# Fitting a helical minibinder to a tyrosine-rich face of a DUF7688 protein

A surface that mixes oily side chains with tyrosines and amides poses a chemical problem. Covering the oily parts is favorable, but polar groups covered along with them lose their water and need new hydrogen-bond partners. Our target, a DUF7688 domain-containing protein from Weeksellaceae, presents such a surface, mostly on helices.

Target sequence: METKDRAEIHQNGQWILKGDITAIRVIFKNLIGENFQGKAYDDYIEYIALNQGFKKGEIQLYIDKEFIKKGTIK

The starting minibinder, 75 residues long: SPSLLEMLAAFLANAKEIKKEGDEEELRINVELFMDAFGMTRSEFERNMEKVLEKMGGDKEFREAYEKVLEFLPQ

Predicted complex (target, then binder):
């Protein structure tokens, strides 16, 4: 699977999640909550984040070992 | 804390916006992420989502998003 594990999301100096580029970009977008809809949406996102092993705070996106961007899980 | 039904409503609202944008792969990934996090059987999901849809007053766009979400669930 050529695209498998090309993307990573890191937190606190550790990779937390790896996968194909498309999946990891979608997960990163969800984790940083670009379209907040209030408390229920924030709690939904936090629930997902904890299930994947993240904590509140800064996360970083890497593709092919290259830093792409950072964001925050609120 | 929001109840389970409130979080499901948030999930469905997000799914509706993704469907509106036409990105089926993004929708599939969001459904997988949700199902992994919440650990529901398909039957539990269906029962809870029908309650959510009832609270939404039969909104057509939410019903359509739900039906699309069902396409991505395991049997």
């Amino acid at each position: 699977m050529e695209t498998k594990d090309r993307a990573e999301i890191h937190q606190n100096g550790q990779w937390i999640l790896k996968g194909d580029i498309t999946a990891i970009r979608v997960i990163f977008k969800n984790l940083i909550g670009e379209n907040f809809q209030g408390k229920a949406y924030d709690d939904y996102i936090e629930y997902i984040a904890l299930n994947q092993g993240f904590k509140k705070g800064e996360i970083q996106l890497y593709i092919d070992k290259e830093f792409i961007k950072k964001g925050t899980i609120k | 804390s929001p109840s389970l039904l409130e979080m499901l409503a948030a999930f469905l609202a997000n799914a509706k916006e993704i469907k509106k944008e036409g990105d089926e792969e993004e929708l599939r990934i969001n459904v997988e992420l949700f199902m992994d996090a919440f650990g529901m059987t398909r039957s539990e999901f269906e029962r809870n989502m029908e309650k959510v849809l009832e609270k939404m007053g039969g909104d057509k766009e939410f019903r359509e998003a739900y039906e699309k979400v069902l396409e991505f669930l395991p049997q």

The binder's first helix lies against target A40, Y41 and Y44. Its second runs from target V26 and K29, past I27 and I48, to Y47 and N51.

Every structure and outcome here is a computed prediction, with no laboratory measurement behind it. Each design is compared with the baseline, the best design so far, and its mutations are carried forward only if it improves on that baseline.

## N to V at position 30, D to N at position 36

On the binder's second helix, N30 hydrogen-bonds to the target's own N30, and D36 to target N51 and Q52. Once these mutations are introduced, the design is predicted to bind far more tightly, and it becomes the baseline.

Binder V30 only grazes target V26, N30 and Y44, binder N36 grazes target N51, and binder I29 loses target T22. These sparser contacts do not explain the gain. Possibly the old polar groups cost more to strip of water than their hydrogen bonds repay.

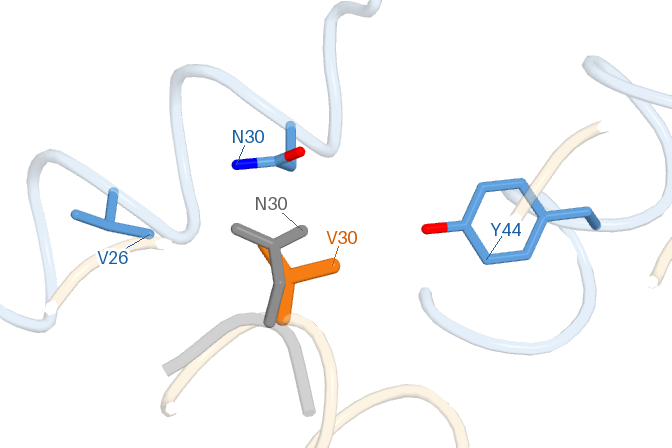
N to V at position 30, with the old side chain gray, the new one orange, and target V26, N30 and Y44 blue. In every panel, a dashed line is a polar contact in that particular model; some don't hold up in repeat predictions, and the text doesn't count them.

## E to Q at position 26, L to I at position 33, N to R at position 36

Along the second helix, E26 forms a salt bridge with target K29, L33 nestles against target I27, I48 and Q52, and N36 brushes target N51. The modelled interface after these mutations is plausibly far less stable.

No reliable bound arrangement emerges, so there are no new contacts to read. Glutamine gives up the charge pairing, while isoleucine's branching or arginine's length may also fit poorly.

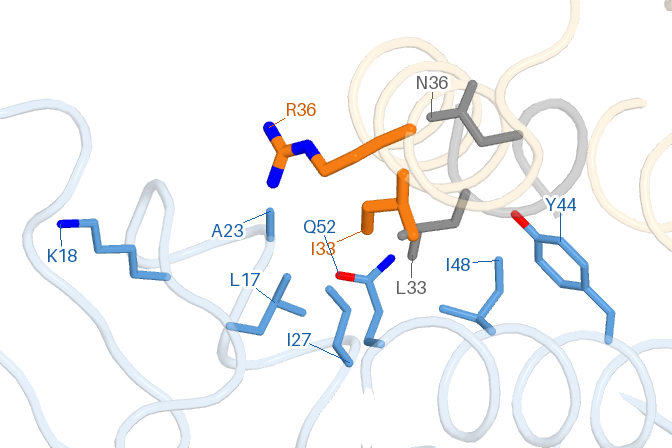
L to I at position 33 and N to R at position 36, with target I27, Y44, I48 and Q52.

## I to M at position 18, L to R at position 33

Binder I18, on the first helix, lightly touches target N30, while L33 covers target I27 and I48. Of the baseline and this design, the better predicted binder is the baseline, by far.

The design's placement is uncertain. A likely cause is arginine's charge, which two isoleucines can neither solvate nor neutralize.

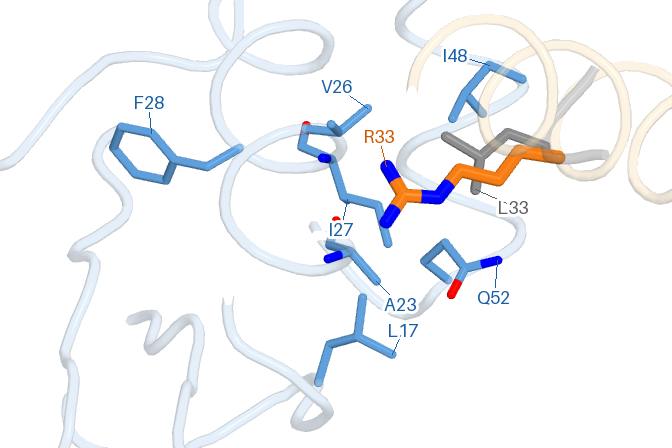
L to R at position 33, overlaid on the earlier pose near target I27, I48 and Q52.

## N to Q at position 14, E to L at position 25, K to P at position 60

First-helix N14 hydrogen-bonds to target N30 and Y44 and rests against target F36 and Y41. Second-helix E25 skims target T22, and fourth-helix K60 has no lasting contact. Taken together, the mutations appear to favor binding in the prediction, and all three are kept.

Binder Q14 retains the old contacts, adding a hydrogen bond to target Y41 and packing against Y44. Its extra methylene may help the amide reach among the tyrosines. Binder L25 now leans on target T22 and could share the credit, while P60 stays out of the interface.

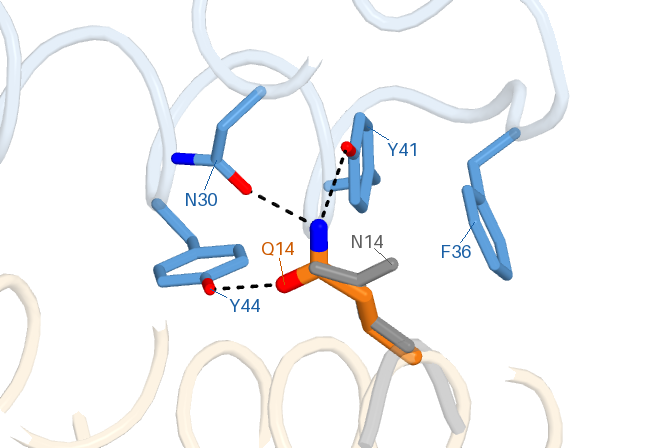
N to Q at position 14, with target N30, F36, Y41 and Y44.

## I to M at position 29, L to Y at position 33, F to Y at position 38

These residues line the second helix's oily face: I29 meets target A23, V26 and I27, L33 meets target I27 and I48, and F38 meets target Y44 and Y47. With the mutations in place, the design is expected to bind far more weakly.

It finds no convincing position on the target. Tyrosine may be too bulky at position 33, and either new hydroxyl could be buried without a partner.

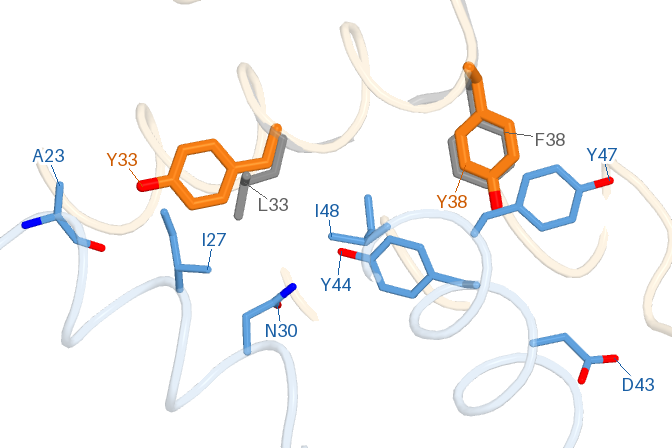
L to Y at position 33 and F to Y at position 38, overlaid on the earlier pose near target I27, Y44, Y47 and I48.

## Q to R at position 14, V to L at position 30, N to D at position 36

Binder Q14 hydrogen-bonds to target N30, Y41 and Y44, whereas binder V30 and N36 make only glancing contacts. After these mutations, the computed interface looks much less stable.

The docking is unresolved. Arginine probably cannot replace glutamine's amide, because its longer side chain donates hydrogen bonds but does not accept them.

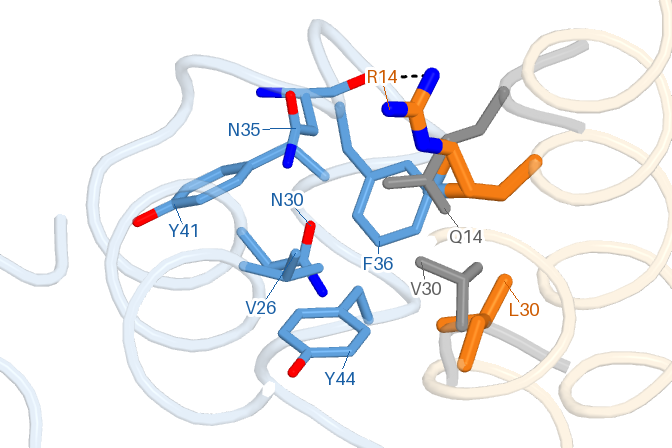
Q to R at position 14 and V to L at position 30, with target N30, F36, Y41 and Y44.

## M to F at position 7, E to D at position 17, F to G at position 34

On the first helix, M7 lies across target D43, Y44 and Y47, and E17 touches target F36. Second-helix F34 meets target Y44. Between this design and the baseline, the prediction strongly prefers the baseline.

No dependable complex is modelled. Glycine removes a large side chain and tends to loosen helices, and a rigid ring at position 7 may not follow methionine's path.

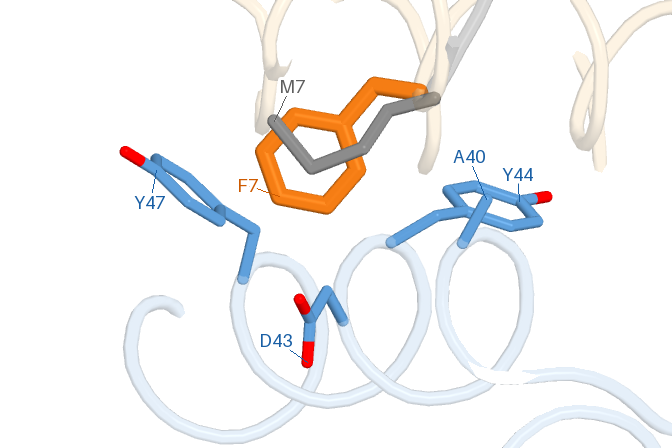
M to F at position 7, overlaid on the earlier pose near target D43, Y44 and Y47.

## P to Y at position 2, A to L at position 10, E to F at position 17

P2, in the binder's opening loop, touches target K39, A40 and D43. First-helix A10 sits against target A40 and Y41, and E17 against target F36. As a group, the mutations are predicted to disfavor binding heavily.

The new contacts cannot be established. Alanine lets helices approach closely, so leucine at position 10 may wedge them apart.

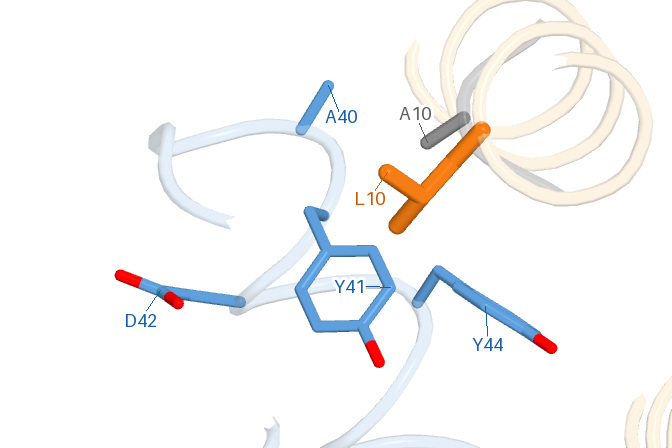
A to L at position 10, overlaid on the earlier pose near target A40, Y41 and Y44.

## E to D at position 6, E to W at position 17, M to V at position 35

First-helix E6 grazes target A40, E17 rests on target F36, and second-helix M35 makes no consistent contact. Once mutated, the design is predicted to bind more tightly, and it becomes the baseline.

Binder W17 also rests on F36, plausibly giving that loop residue a broader aromatic partner. D6 still grazes target A40, and V35 stays clear. Elsewhere, binder A10 gains packing with target Y44, E26 a hydrogen bond to target N30, and N36 a backbone hydrogen bond to target N51, while P2 loses target A40 and F34 loses target Y44. No single mutation can be credited.

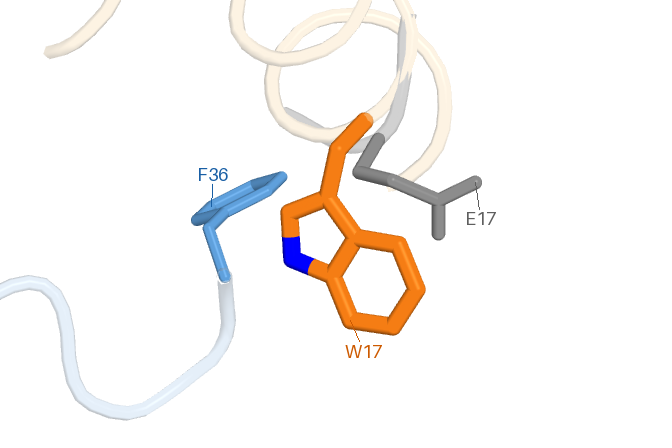
E to W at position 17, with target F36.

## E to N at position 26, F to I at position 38

Binder E26 lies against target V26, pairs with K29 and hydrogen-bonds to N30. Binder F38 covers target Y44, Y47 and I48. The predicted interface after these mutations is plausibly far less stable.

There is no trustworthy docking to inspect. Asparagine is shorter and cannot form the salt bridge, and isoleucine probably covers the tyrosines less well than a ring does.

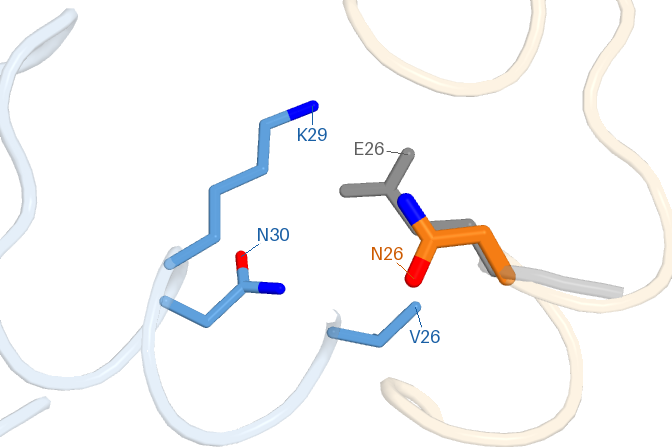
E to N at position 26, overlaid on the earlier pose near target V26, K29 and N30.

## M to R at position 7, Q to I at position 14

Binder M7 spans target D43, Y44 and Y47, and Q14 links target N30, Y41 and Y44. Of the two designs, the baseline is by far the better modelled binder.

The mutant cannot be placed with confidence. Isoleucine's side chain forms no hydrogen bonds, so it may strand glutamine's partners. Arginine might pair with target D43, but any such benefit is not enough.

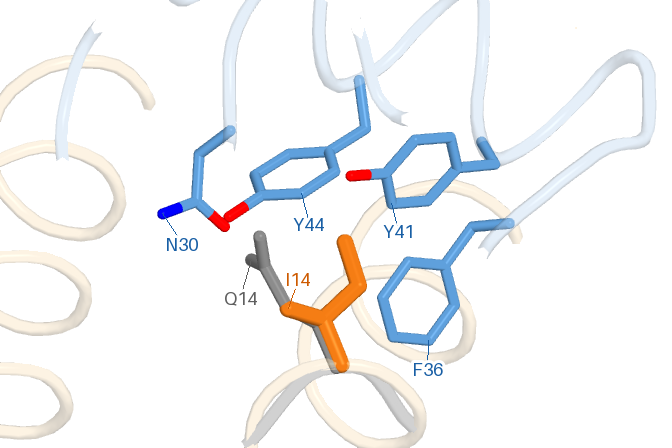
Q to I at position 14, overlaid on the earlier pose near target N30, F36, Y41 and Y44.

## V to A at position 30, N to K at position 36

Binder V30 brushes target N30 and Y44, and N36 has a backbone hydrogen bond with target N51. Taken as a pair, the mutations appear to disfavor predicted binding sharply.

No clear binding mode remains, and such modest contacts hardly explain so large a loss. Valine may fill space that alanine leaves open, or lysine's charge may be unwelcome.

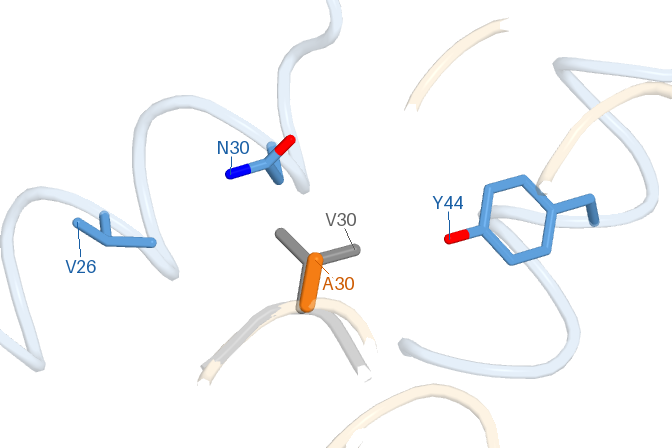
V to A at position 30, overlaid on the earlier pose near target V26, N30 and Y44.

## A to L at position 10, L to M at position 25, L to Y at position 33

Binder A10 fits against target A40, Y41 and Y44, L25 now only skims target T22, and L33 meets target I27, I48 and Q52. With these mutations, the design becomes a far weaker predicted binder.

Its orientation is uncertain. The mutations at positions 10 and 33 have each appeared in another poorly performing design, which suggests crowding without proving it.

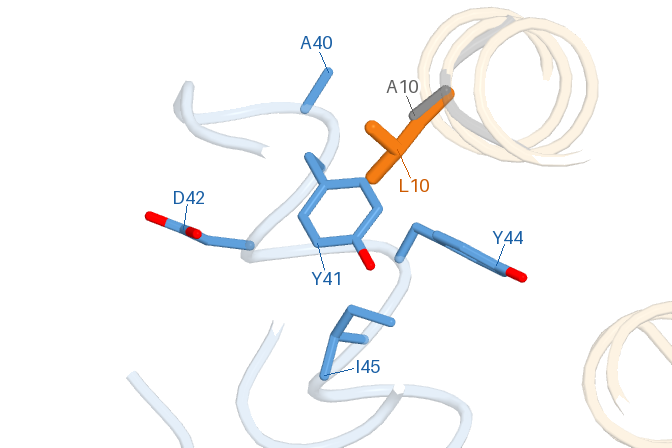
A to L at position 10, overlaid on the earlier pose near target A40, Y41, Y44 and I45.

## A to M at position 10, F to S at position 11, L to I at position 33

Binder A10 and its neighbor F11 both touch target Y44, while L33 bridges target I27 and I48. The resulting interface is expected to be much less stable.

Without a credible complex, we can only infer that methionine overfills a tight space or that serine removes useful aromatic cover.

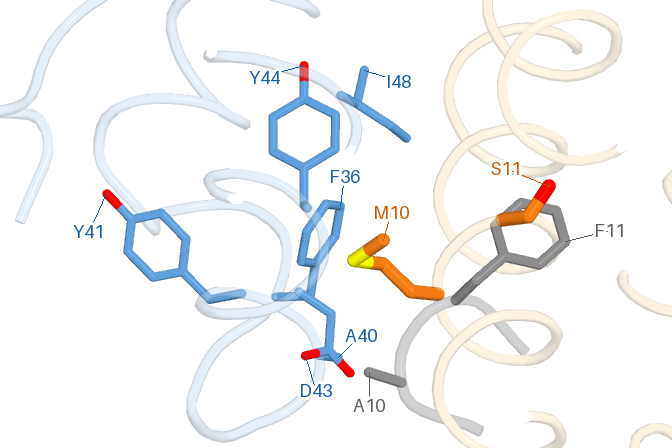
A to M at position 10 and F to S at position 11, with target A40, Y41 and Y44.

## M to A at position 7, V to N at position 30, N to D at position 36

Binder M7 covers target D43, Y44 and Y47, V30 grazes target N30 and Y44, and N36 hydrogen-bonds to target N51. Of this design and the baseline, the baseline is predicted to bind far better.

The design has no well-defined placement. Restoring the starting residues at positions 30 and 36 probably undoes the earlier gain, and alanine lacks methionine's reach.

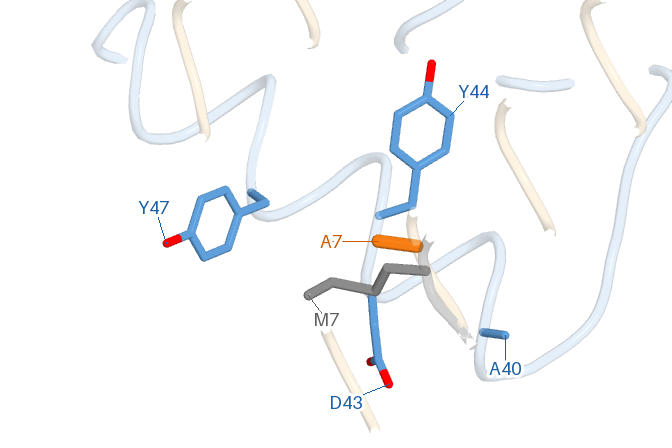
M to A at position 7, overlaid on the earlier pose near target D43, Y44 and Y47.

## M to V at position 7, N to K at position 36, A to V at position 37

Second-helix A37 tucks against target Y47, I48 and N51. Binder M7 also touches Y47, and binder N36 also contacts N51. In combination, the mutations appear strongly unfavorable to computed binding.

The bound geometry is unclear. Valine branches next to the backbone, which may make it too wide at position 37, and it may be too short at position 7.

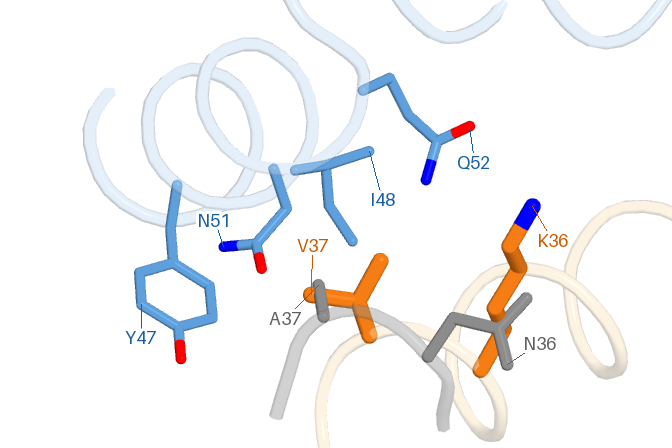
A to V at position 37 and N to K at position 36, with target Y47, I48, N51 and Q52.

## P to K at position 2, V to Q at position 30

Binder P2 rests on target D43, and V30 lightly touches target N30 and Y44. Once both are mutated, predicted binding is far weaker.

No reliable structure shows whether lysine reaches D43. Glutamine returns an amide to position 30, where it may be costly to bury.

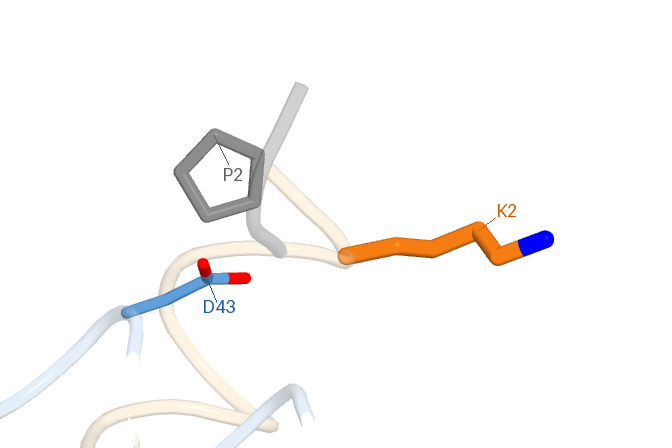
P to K at position 2, overlaid on the earlier pose near target D43.

## W to M at position 17, A to N at position 37

Binder W17 lies on target F36, and A37 against target Y47, I48 and N51. The modelled interface after these mutations is plausibly far less stable.

Here the new contacts can be read. Binder M17 keeps F36, while N37 gains a hydrogen bond to target Q52 but loses Y47. Binder I29 regains target T22, yet Q14 loses its packing with target Y44, E26 its hydrogen bond to target N30, and L33 its contact with target Q52. The larger residue at position 37 may shift the binder, costing more than a new hydrogen bond returns.

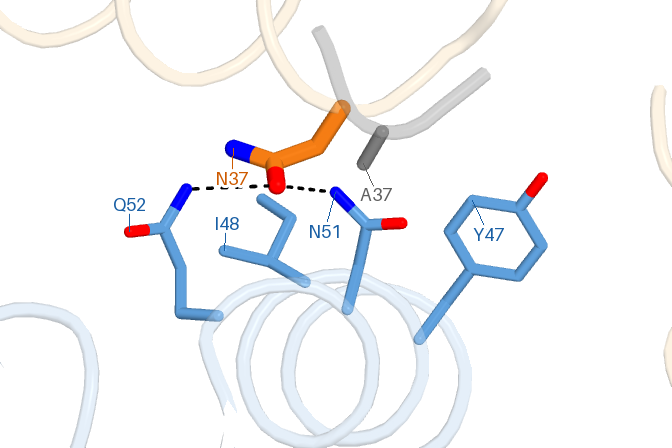
A to N at position 37, with target Y47, I48, N51 and Q52.

## D to Q at position 6, V to Y at position 30

Binder D6 just reaches target A40, and V30 just reaches target N30 and Y44. Of the two designs, the baseline is the better predicted binder by a wide margin.

The mutant has no dependable fit. A tyrosine ring may need more room than position 30 offers.

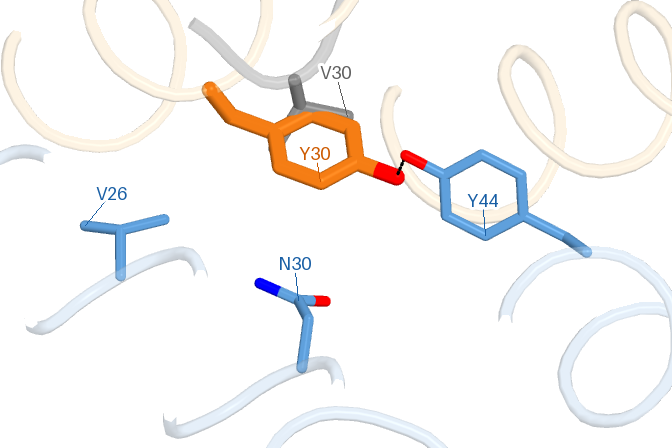
V to Y at position 30, with target V26, N30 and Y44.

## What this target wants from a binder

The best design overall is the ninth: SPSLLDMLAAFLAQAKWIKKEGDELELRIVVELFVNAFGMTRSEFERNMEKVLEKMGGDPEFREAYEKVLEFLPQ

It differs from the start by carrying D6, Q14, W17, L25, V30, V35, N36 and P60. It is predicted to bind far better than the start, with a confidently modelled interface.

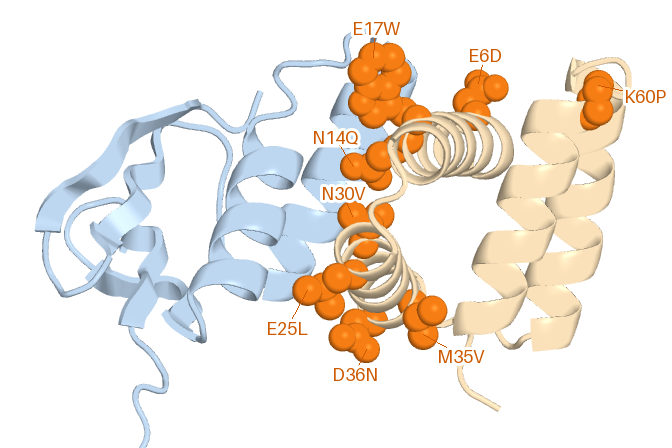
The final complex, with the target pale blue, the binder pale orange and the side chains that differ from the start as orange spheres.

Because every design changes several residues, preferences at single positions remain inferences. On the binder's first helix, the predictions favor a flexible, oily M7, a small A10 and an aromatic F11 around target Y44. They also favor an amide at position 14 long enough to hydrogen-bond with target N30, Y41 and Y44, and a broad W17 against target F36.

On the second helix, they favor an acidic E26 opposite target K29, aliphatic I29 and L33 over target A23, V26, I27 and I48, and a small A37 and aromatic F38 beside target Y47. A compact, nonpolar V30 together with a neutral N36 is preferred, despite their light contacts.

The predictions argue against extra bulk at binder positions 10 and 37, charge or rings at 33, charge at 36, and polar or large side chains at 30. They favor a binder that lies close against the target's helices, covers their oily surface, and places polar groups where partners are within reach.